A binder for this site on an NlpC/P60 domain-containing protein from Clostridium must accommodate mixed chemistry: aromatic rings and backbone groups in loops lie beside acidic and basic side chains on strands. The structures and binding changes described here come from computational prediction, without laboratory measurement.

Target sequence: MMKMPKKLMMFAVSFSTVLCITSAINFKTAFAATLPEKVLIINERTGLQLHMDANNNIGSWNDPKNTANQWILRPIGNYYNIINVKSNLQLHLDSSNNFRAYNDEQNTSNMWDIVSVGNDYYVIKNVRTGLQLHLTSTNKIGAYNDDQNKSNHWKLEDNLDAEVKVHDIDTPAVQQKQEDNRGQNVIDYAKNFLGTPYAYGGTTPRGFDCSGFTQYVYNNFGQTIGRTTYNQVNSGQAVSRDNLKPGDLVFTDPGHVGMYVGDNQMIHAPYPGAKIRIEGIWKFYAGRRIMN

Starting 91-residue minibinder: MPLTEEDYRFSPDFLERLAKMSPEEKQKVFEAVKESGLAGLQKLKDEGAPQEEIEAVLAALQELFSSPPFKEQREEGEAFMEELRREFGKR

The predicted pose of the binder on its target:
């Protein structure tokens, strides 16, 4: 087994924006006036609705006729308070970035910027923090920024009698590369090996097995991972199926690994007689994030 | 530390996919396993791998060739394993 360490250079990019404050723009107020007053807040990935339980915890649940799943969008300046119909308590993001039920109309932690992302979906951003309402892979509510993640996209349905369909499919986030291109760089490099034959015990471009391929690719980025799926399944940080990003290791069982490329697909060395290819993820056992 | 048989064992998922293949495709995979196993053992030997790692590969290949998906190739697989053990096994 051979490792080829690589050096990585990291740097930060910052942007300056010009703020124009001399023209009053009624554009946001006009668009706020077009949002429905009472809605279901329906996650794009799952169809689960934002829910406040009997203990005032914020979660997700499929019960669209329950007033605990129904919310009033009350305008406040250019933003909204989001008020649970059953409890009359507001959606709040506390100082530890946990979702709470708490009334304070004047608190920017209770104010939400509801921004269209097209196709009748919205991101819901906390005014104080800029963090978005997010549905985790375990269907819990969290604060996480990702404009391209269906787990951050919400439909505002004002027909409270509408049929709401819930689905268990993992819908991979399509990640647009920004200043952070770590995982996509891994995948771009890995794609150079499409068509390479599977080789039992293989660790080089002459032929790879599944874990030899992932090891070789990550070595190019200075990340040392183990030779075997056994080693690799415990490497890095655990990642749920719905939080997979390009570059994450995907295990279909304890003995098989590939790398997530987006859209519920992985690149992998499948088995003897096959070649490295991109293939739909037919089974999910574990996900691992190697690079930060 | 040398890799073990567990580290070289083919995954249950591979065995499931193999079981669903046509007889023609199974035969192609069987031939590819023979070729890849031989090349892998030769590489380990050329690199001076510990004998226990070579034995781990031999054990994993034996298990695969004895598995239900390769029932039709059982005799050929056994014969091939005898050749591999003669060339790479303990003396």

Each candidate carries binder mutations made in the parent, the best design up to that point, and is compared with it.

## Candidate 1: Asp7Glu/Phe14Met

Binder Asp7, in the N-terminal loop, rests against target Thr228, while Phe14 in helix 1 meets target Tyr271. The model suggests that Asp7Glu/Phe14Met lowers affinity. No reliable binding arrangement emerges. Losing an aromatic partner for Tyr271 could be costly, but the effects of the two mutations cannot be separated.

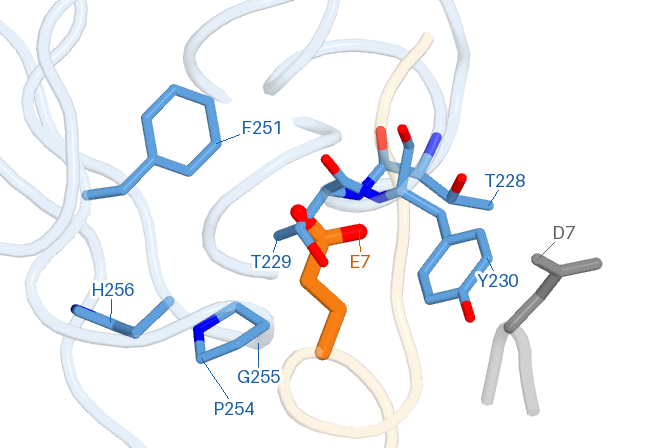
Asp7Glu overlaid on the parent's pose near target Thr228 and Tyr230, with the old side chain gray, the new one orange and target residues blue. In every panel, a dashed line is a polar contact in that particular model; the description keeps to bonds found in a majority of the models.

## Candidate 2: Glu47Phe

Binder Glu47, in helix 2, makes no persistent contact with the target. When Glu47Phe is introduced, predicted binding weakens. The model cannot place this candidate with confidence, and the contacts offer no explanation.

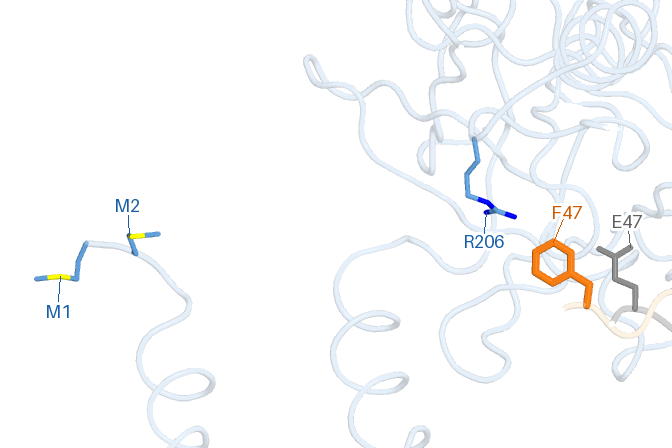
Glu47Phe with target Met1, Met2 and Arg206.

## Candidate 3: Ala32Gly/Glu47Arg

Ala32Gly/Glu47Arg alters two helix 2 residues: Ala32, which touches target Gly273, and the noncontacting Glu47. Against the parent, computed binding is weaker. The docking is again uncertain. Glycine removes a methyl group and may loosen the helix, although the charge reversal could also contribute.

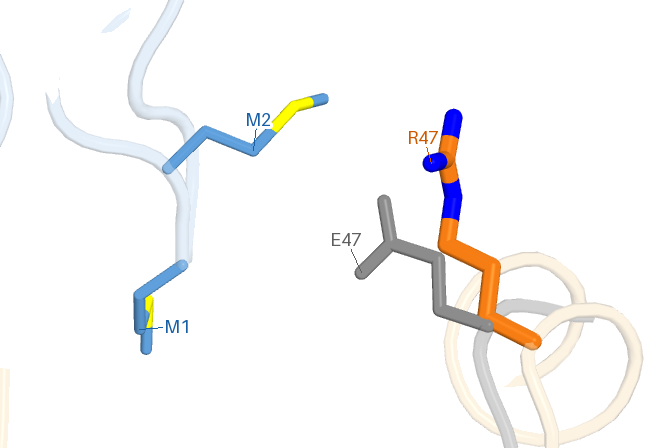
Glu47Arg overlaid on the parent's pose, with target Met1 and Met2.

## Candidate 4: Ser36Gln

Binder Ser36, in helix 2, only grazes target Ala199 and Tyr200. In the prediction, Ser36Gln boosts binding greatly. Gln36 hydrogen-bonds to the backbone of target Tyr198 and Tyr200 and lies against Ala199 and Pro272. Its longer side chain probably delivers an amide to backbone groups that serine cannot reach. This candidate becomes the parent.

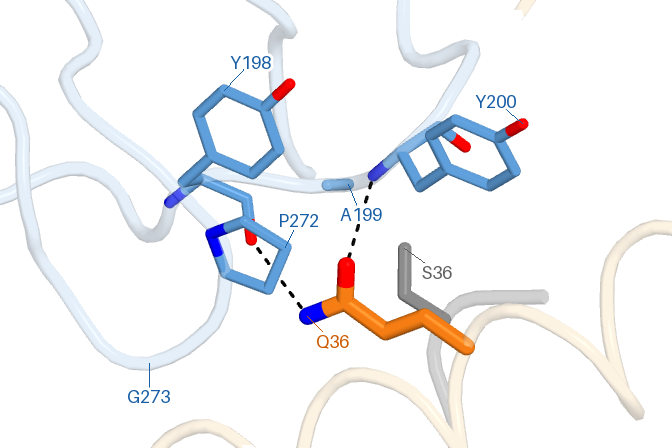
Ser36Gln with target Tyr198, Ala199, Tyr200 and Pro272.

## Candidate 5: Glu16Asn/Arg17Tyr

In helix 1, binder Glu16 forms a salt bridge with target Lys283. Arg17 pairs with target Glu279 and leans on Trp282, though it also approaches the like-charged Arg277. The model suggests that Glu16Asn/Arg17Tyr leaves affinity far lower. No dependable pose remains, perhaps because both salt bridges are removed at once. The parent is kept.

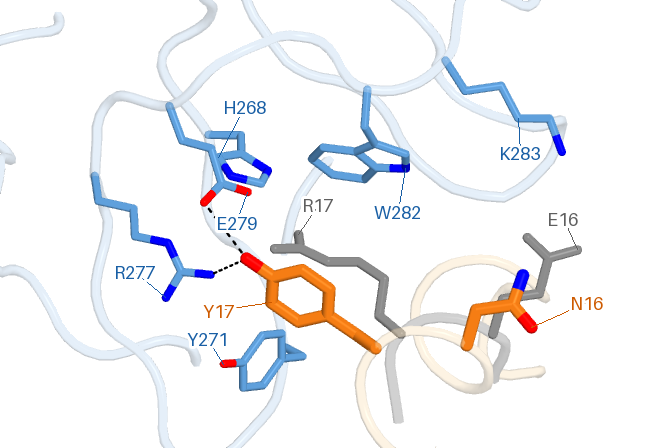
Glu16Asn/Arg17Tyr with target Arg277, Glu279, Trp282 and Lys283.

## Candidate 6: Gln36Asn/Glu78Lys

Binder Gln36 holds the backbone of target Tyr198 and Tyr200, whereas Glu78 in helix 4 has no stable target contact. With Gln36Asn/Glu78Lys, modelled binding is sharply weakened. The binder's placement becomes uncertain. Asparagine keeps the amide but is one methylene shorter, so it may fall short of the backbone; an effect of Lys78 cannot be excluded.

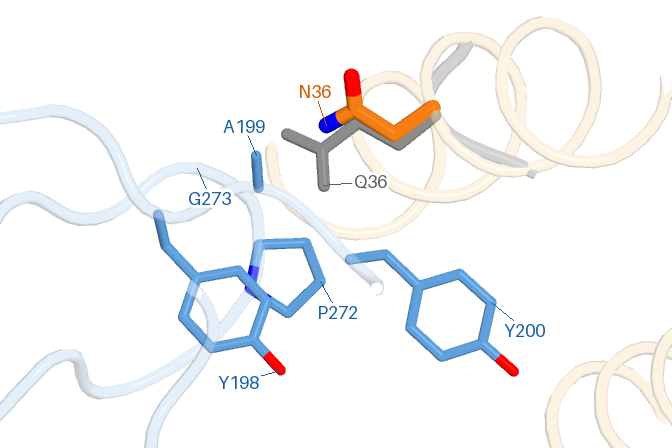
Gln36Asn overlaid on the parent's pose, with target Tyr198, Tyr200 and Pro272.

## Candidate 7: Glu6Met/Phe10Glu

In the binder's N-terminal loop, Glu6 lies against target Tyr230, and Phe10 contacts target Tyr200 and Pro272. Relative to the parent, Glu6Met/Phe10Glu is predicted to bind much more weakly. The model finds no convincing pose. A carboxylate would be a poor partner for those two rings, though Met6 may share responsibility.

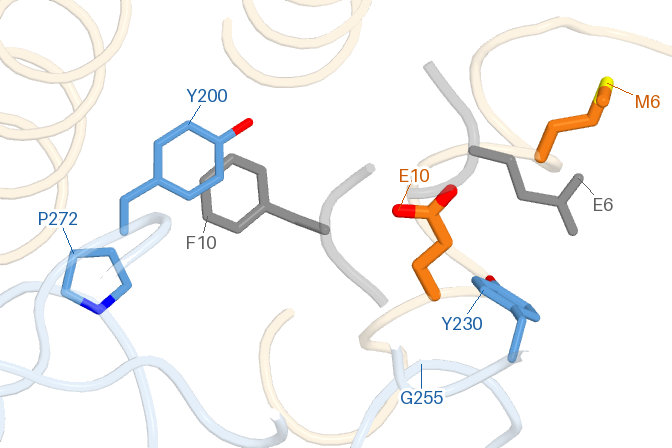
Glu6Met/Phe10Glu overlaid on the parent's pose, with target Tyr200, Tyr230 and Pro272.

## Candidate 8: Pro12Ala/Glu16Ile

In helix 1, binder Pro12 brushes target Asp253, and Glu16 pairs with target Lys283. Pro12Ala/Glu16Ile appears to compromise computed binding severely. The complex is too uncertain to assign contacts. Removing proline's rigidity and adding a β-branched residue might together disturb the helix.

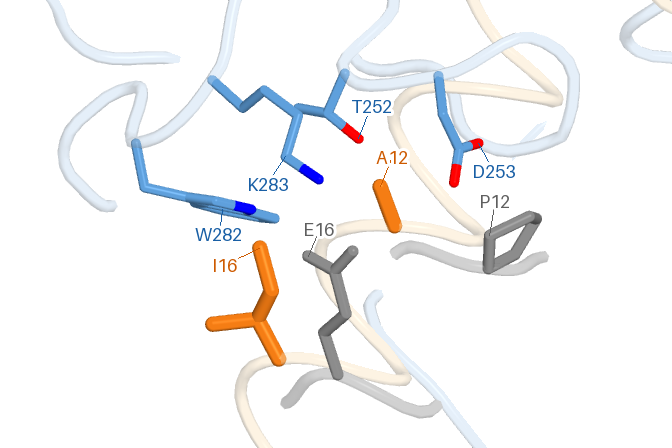
Pro12Ala/Glu16Ile overlaid on the parent's pose, with target Asp253 and Lys283.

## Candidate 9: Glu6Gln/Asp13Ser

Binder Glu6 touches target Tyr230. Asp13, in helix 1, hydrogen-bonds to target Thr252 and Trp282 and pairs with Lys283, but sits close to the like-charged Asp253, with which it shares a backbone hydrogen bond. The model suggests that Glu6Gln/Asp13Ser raises affinity.

Gln6 stays against Tyr230. Ser13 gives up the salt bridge and the hydrogen bond to Trp282, but still touches that ring, keeps the Thr252 and backbone bonds, and adds a hydrogen bond to Asp253. Binder Pro12 also settles against Asp253. Exchanging repulsion for a hydrogen bond plausibly helps, although neither mutation is tested alone. Both are carried forward.

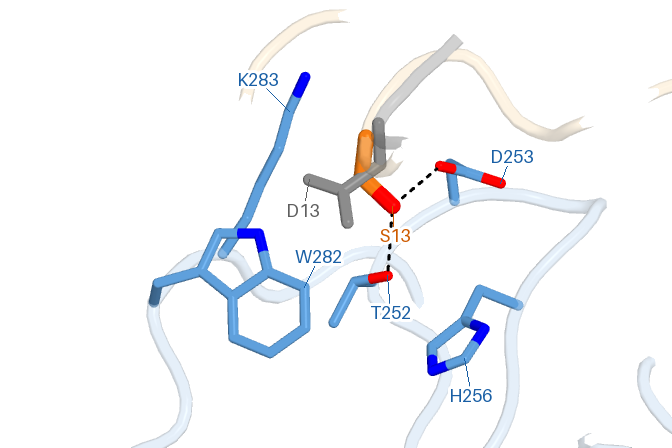
Asp13Ser with target Thr252, Asp253, Trp282 and Lys283.

## Candidate 10: Pro12Ser/Gly40Leu

Binder Pro12 now rests on target Asp253, while Gly40 in helix 2 makes no lasting target contact. When Pro12Ser/Gly40Leu is introduced, predicted binding improves. Ser12 only skims Asp253, but Leu40 reaches target Tyr200 and Gly201. Added nonpolar burial is a likely reason, and leucine also favors helices more than glycine does, but Ser12 may contribute. This candidate becomes the parent.

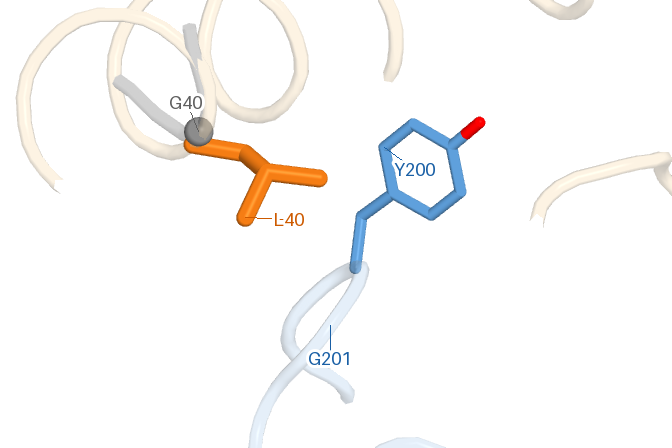
Gly40Leu with target Tyr200 and Gly201.

## Candidate 11: Glu16Val/Met21Ile

Binder Glu16 retains its salt bridge to target Lys283, and Met21, in the loop after helix 1, contacts target Tyr271. Compared with the parent, Glu16Val/Met21Ile has much weaker modelled binding. Neither new residue keeps a target contact. Isoleucine may lack methionine's reach toward Tyr271, and valine may suit the helix poorly.

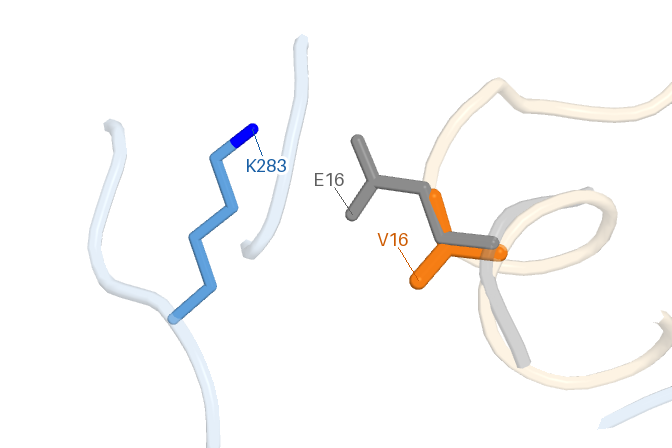
Glu16Val with target Lys283.

## Candidate 12: Tyr8Lys

Binder Tyr8, in the N-terminal loop, packs against target Tyr200 and forms a backbone hydrogen bond with it. In the model, Tyr8Lys appears to compromise binding heavily. Lys8 preserves the hydrogen bond but loses the packing, which suggests that the aromatic side chain supplies much of this position's value.

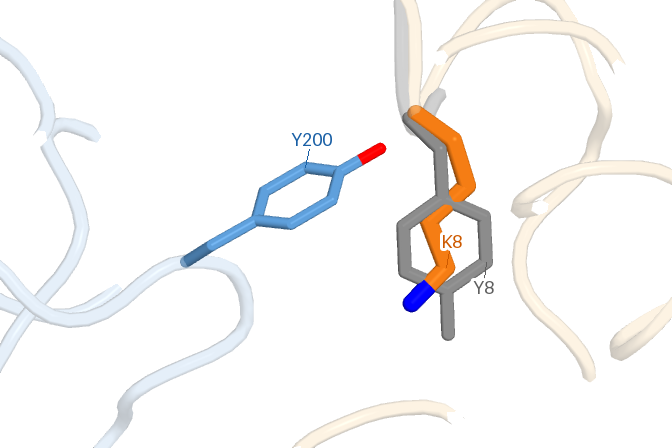
Tyr8Lys with target Tyr200.

## Candidate 13: Glu16Tyr

Glu16Tyr replaces only the helix 1 partner of target Lys283. The model suggests that affinity stays about where it was. Tyr16 makes no consistent target contact. Elsewhere, binder Phe14 gains contact with target Pro272, and binder Ser11 loses a hydrogen bond to target Asp253. The salt bridge thus seems dispensable here, so the earlier losses involving position 16 may reflect the particular replacements or their accompanying mutations. The parent is retained.

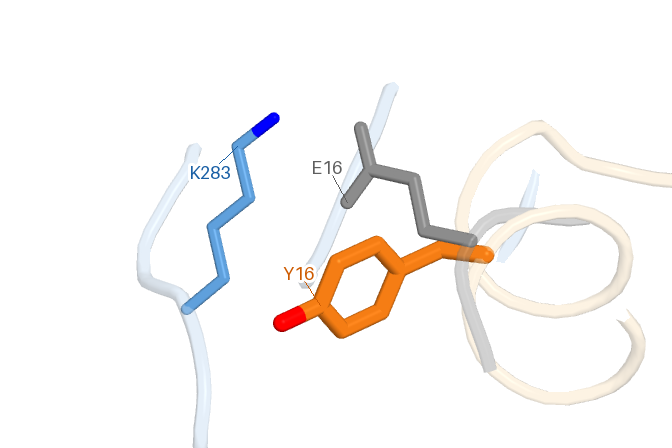
Glu16Tyr with target Lys283.

## Candidate 14: Phe10Lys/Leu61Ile

Binder Phe10 contacts target Tyr200 and Pro272, and Leu61 in helix 3 also meets Tyr200. With Phe10Lys/Leu61Ile, predicted binding is greatly weakened. No trustworthy pose is obtained. Both charged replacements of Phe10 accompany large losses, consistent with a need for nonpolar surface there, but neither is tested in isolation.

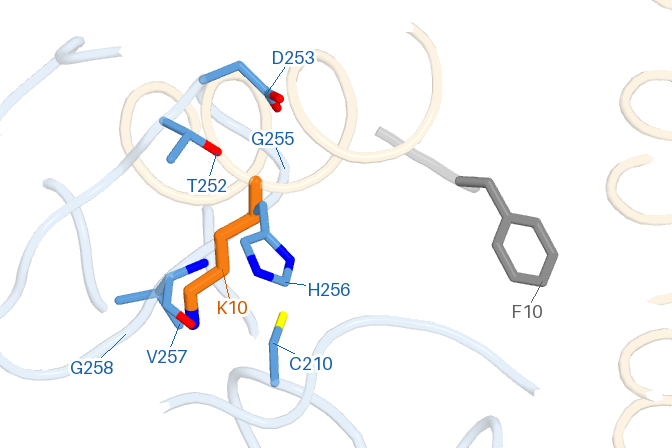
Phe10Lys overlaid on the parent's pose, with target Asp253, Gly255 and His256.

## What the predictions favor

The best design is candidate 10, carrying Glu6Gln/Pro12Ser/Asp13Ser/Ser36Gln/Gly40Leu. Its interface is modelled with confidence, and its predicted binding is far stronger than that of the starting design.

Final sequence: MPLTEQDYRFSSSFLERLAKMSPEEKQKVFEAVKEQGLALLQKLKDEGAPQEEIEAVLAALQELFSSPPFKEQREEGEAFMEELRREFGKR

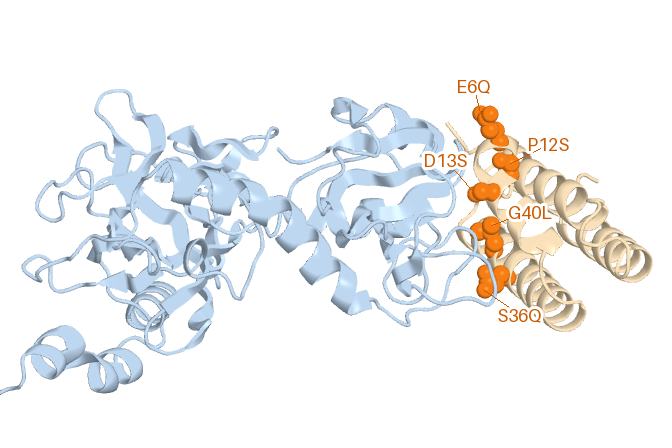
The final complex, with the target pale blue, the binder pale orange and side chains that differ from the start as orange spheres.

The predictions favor aromatic and nonpolar coverage of the target's loops. Binder Tyr8, Phe10, Leu40 and Leu61 gather around target Tyr200, while Phe14, Met21 and Val29 meet Tyr271, and Ala32 and Val33 meet Pro272. Position 36 calls for glutamine's long amide to reach the backbone of target Tyr198 and Tyr200. The evidence is most direct for positions 8 and 36, each changed alone.

On the strands, the predictions appear to favor a small, neutral hydrogen-bonding residue at binder position 13, beside target Asp253. Binder Arg17 keeps its pairing with target Glu279, whereas the salt bridge from position 16 seems optional. Changes to avoid are lysine at position 8 and, more tentatively, charge at 10, shorter side chains at 36 and β-branched residues at 16. Binder Glu47 is also best left alone, although it makes no steady contact with the target.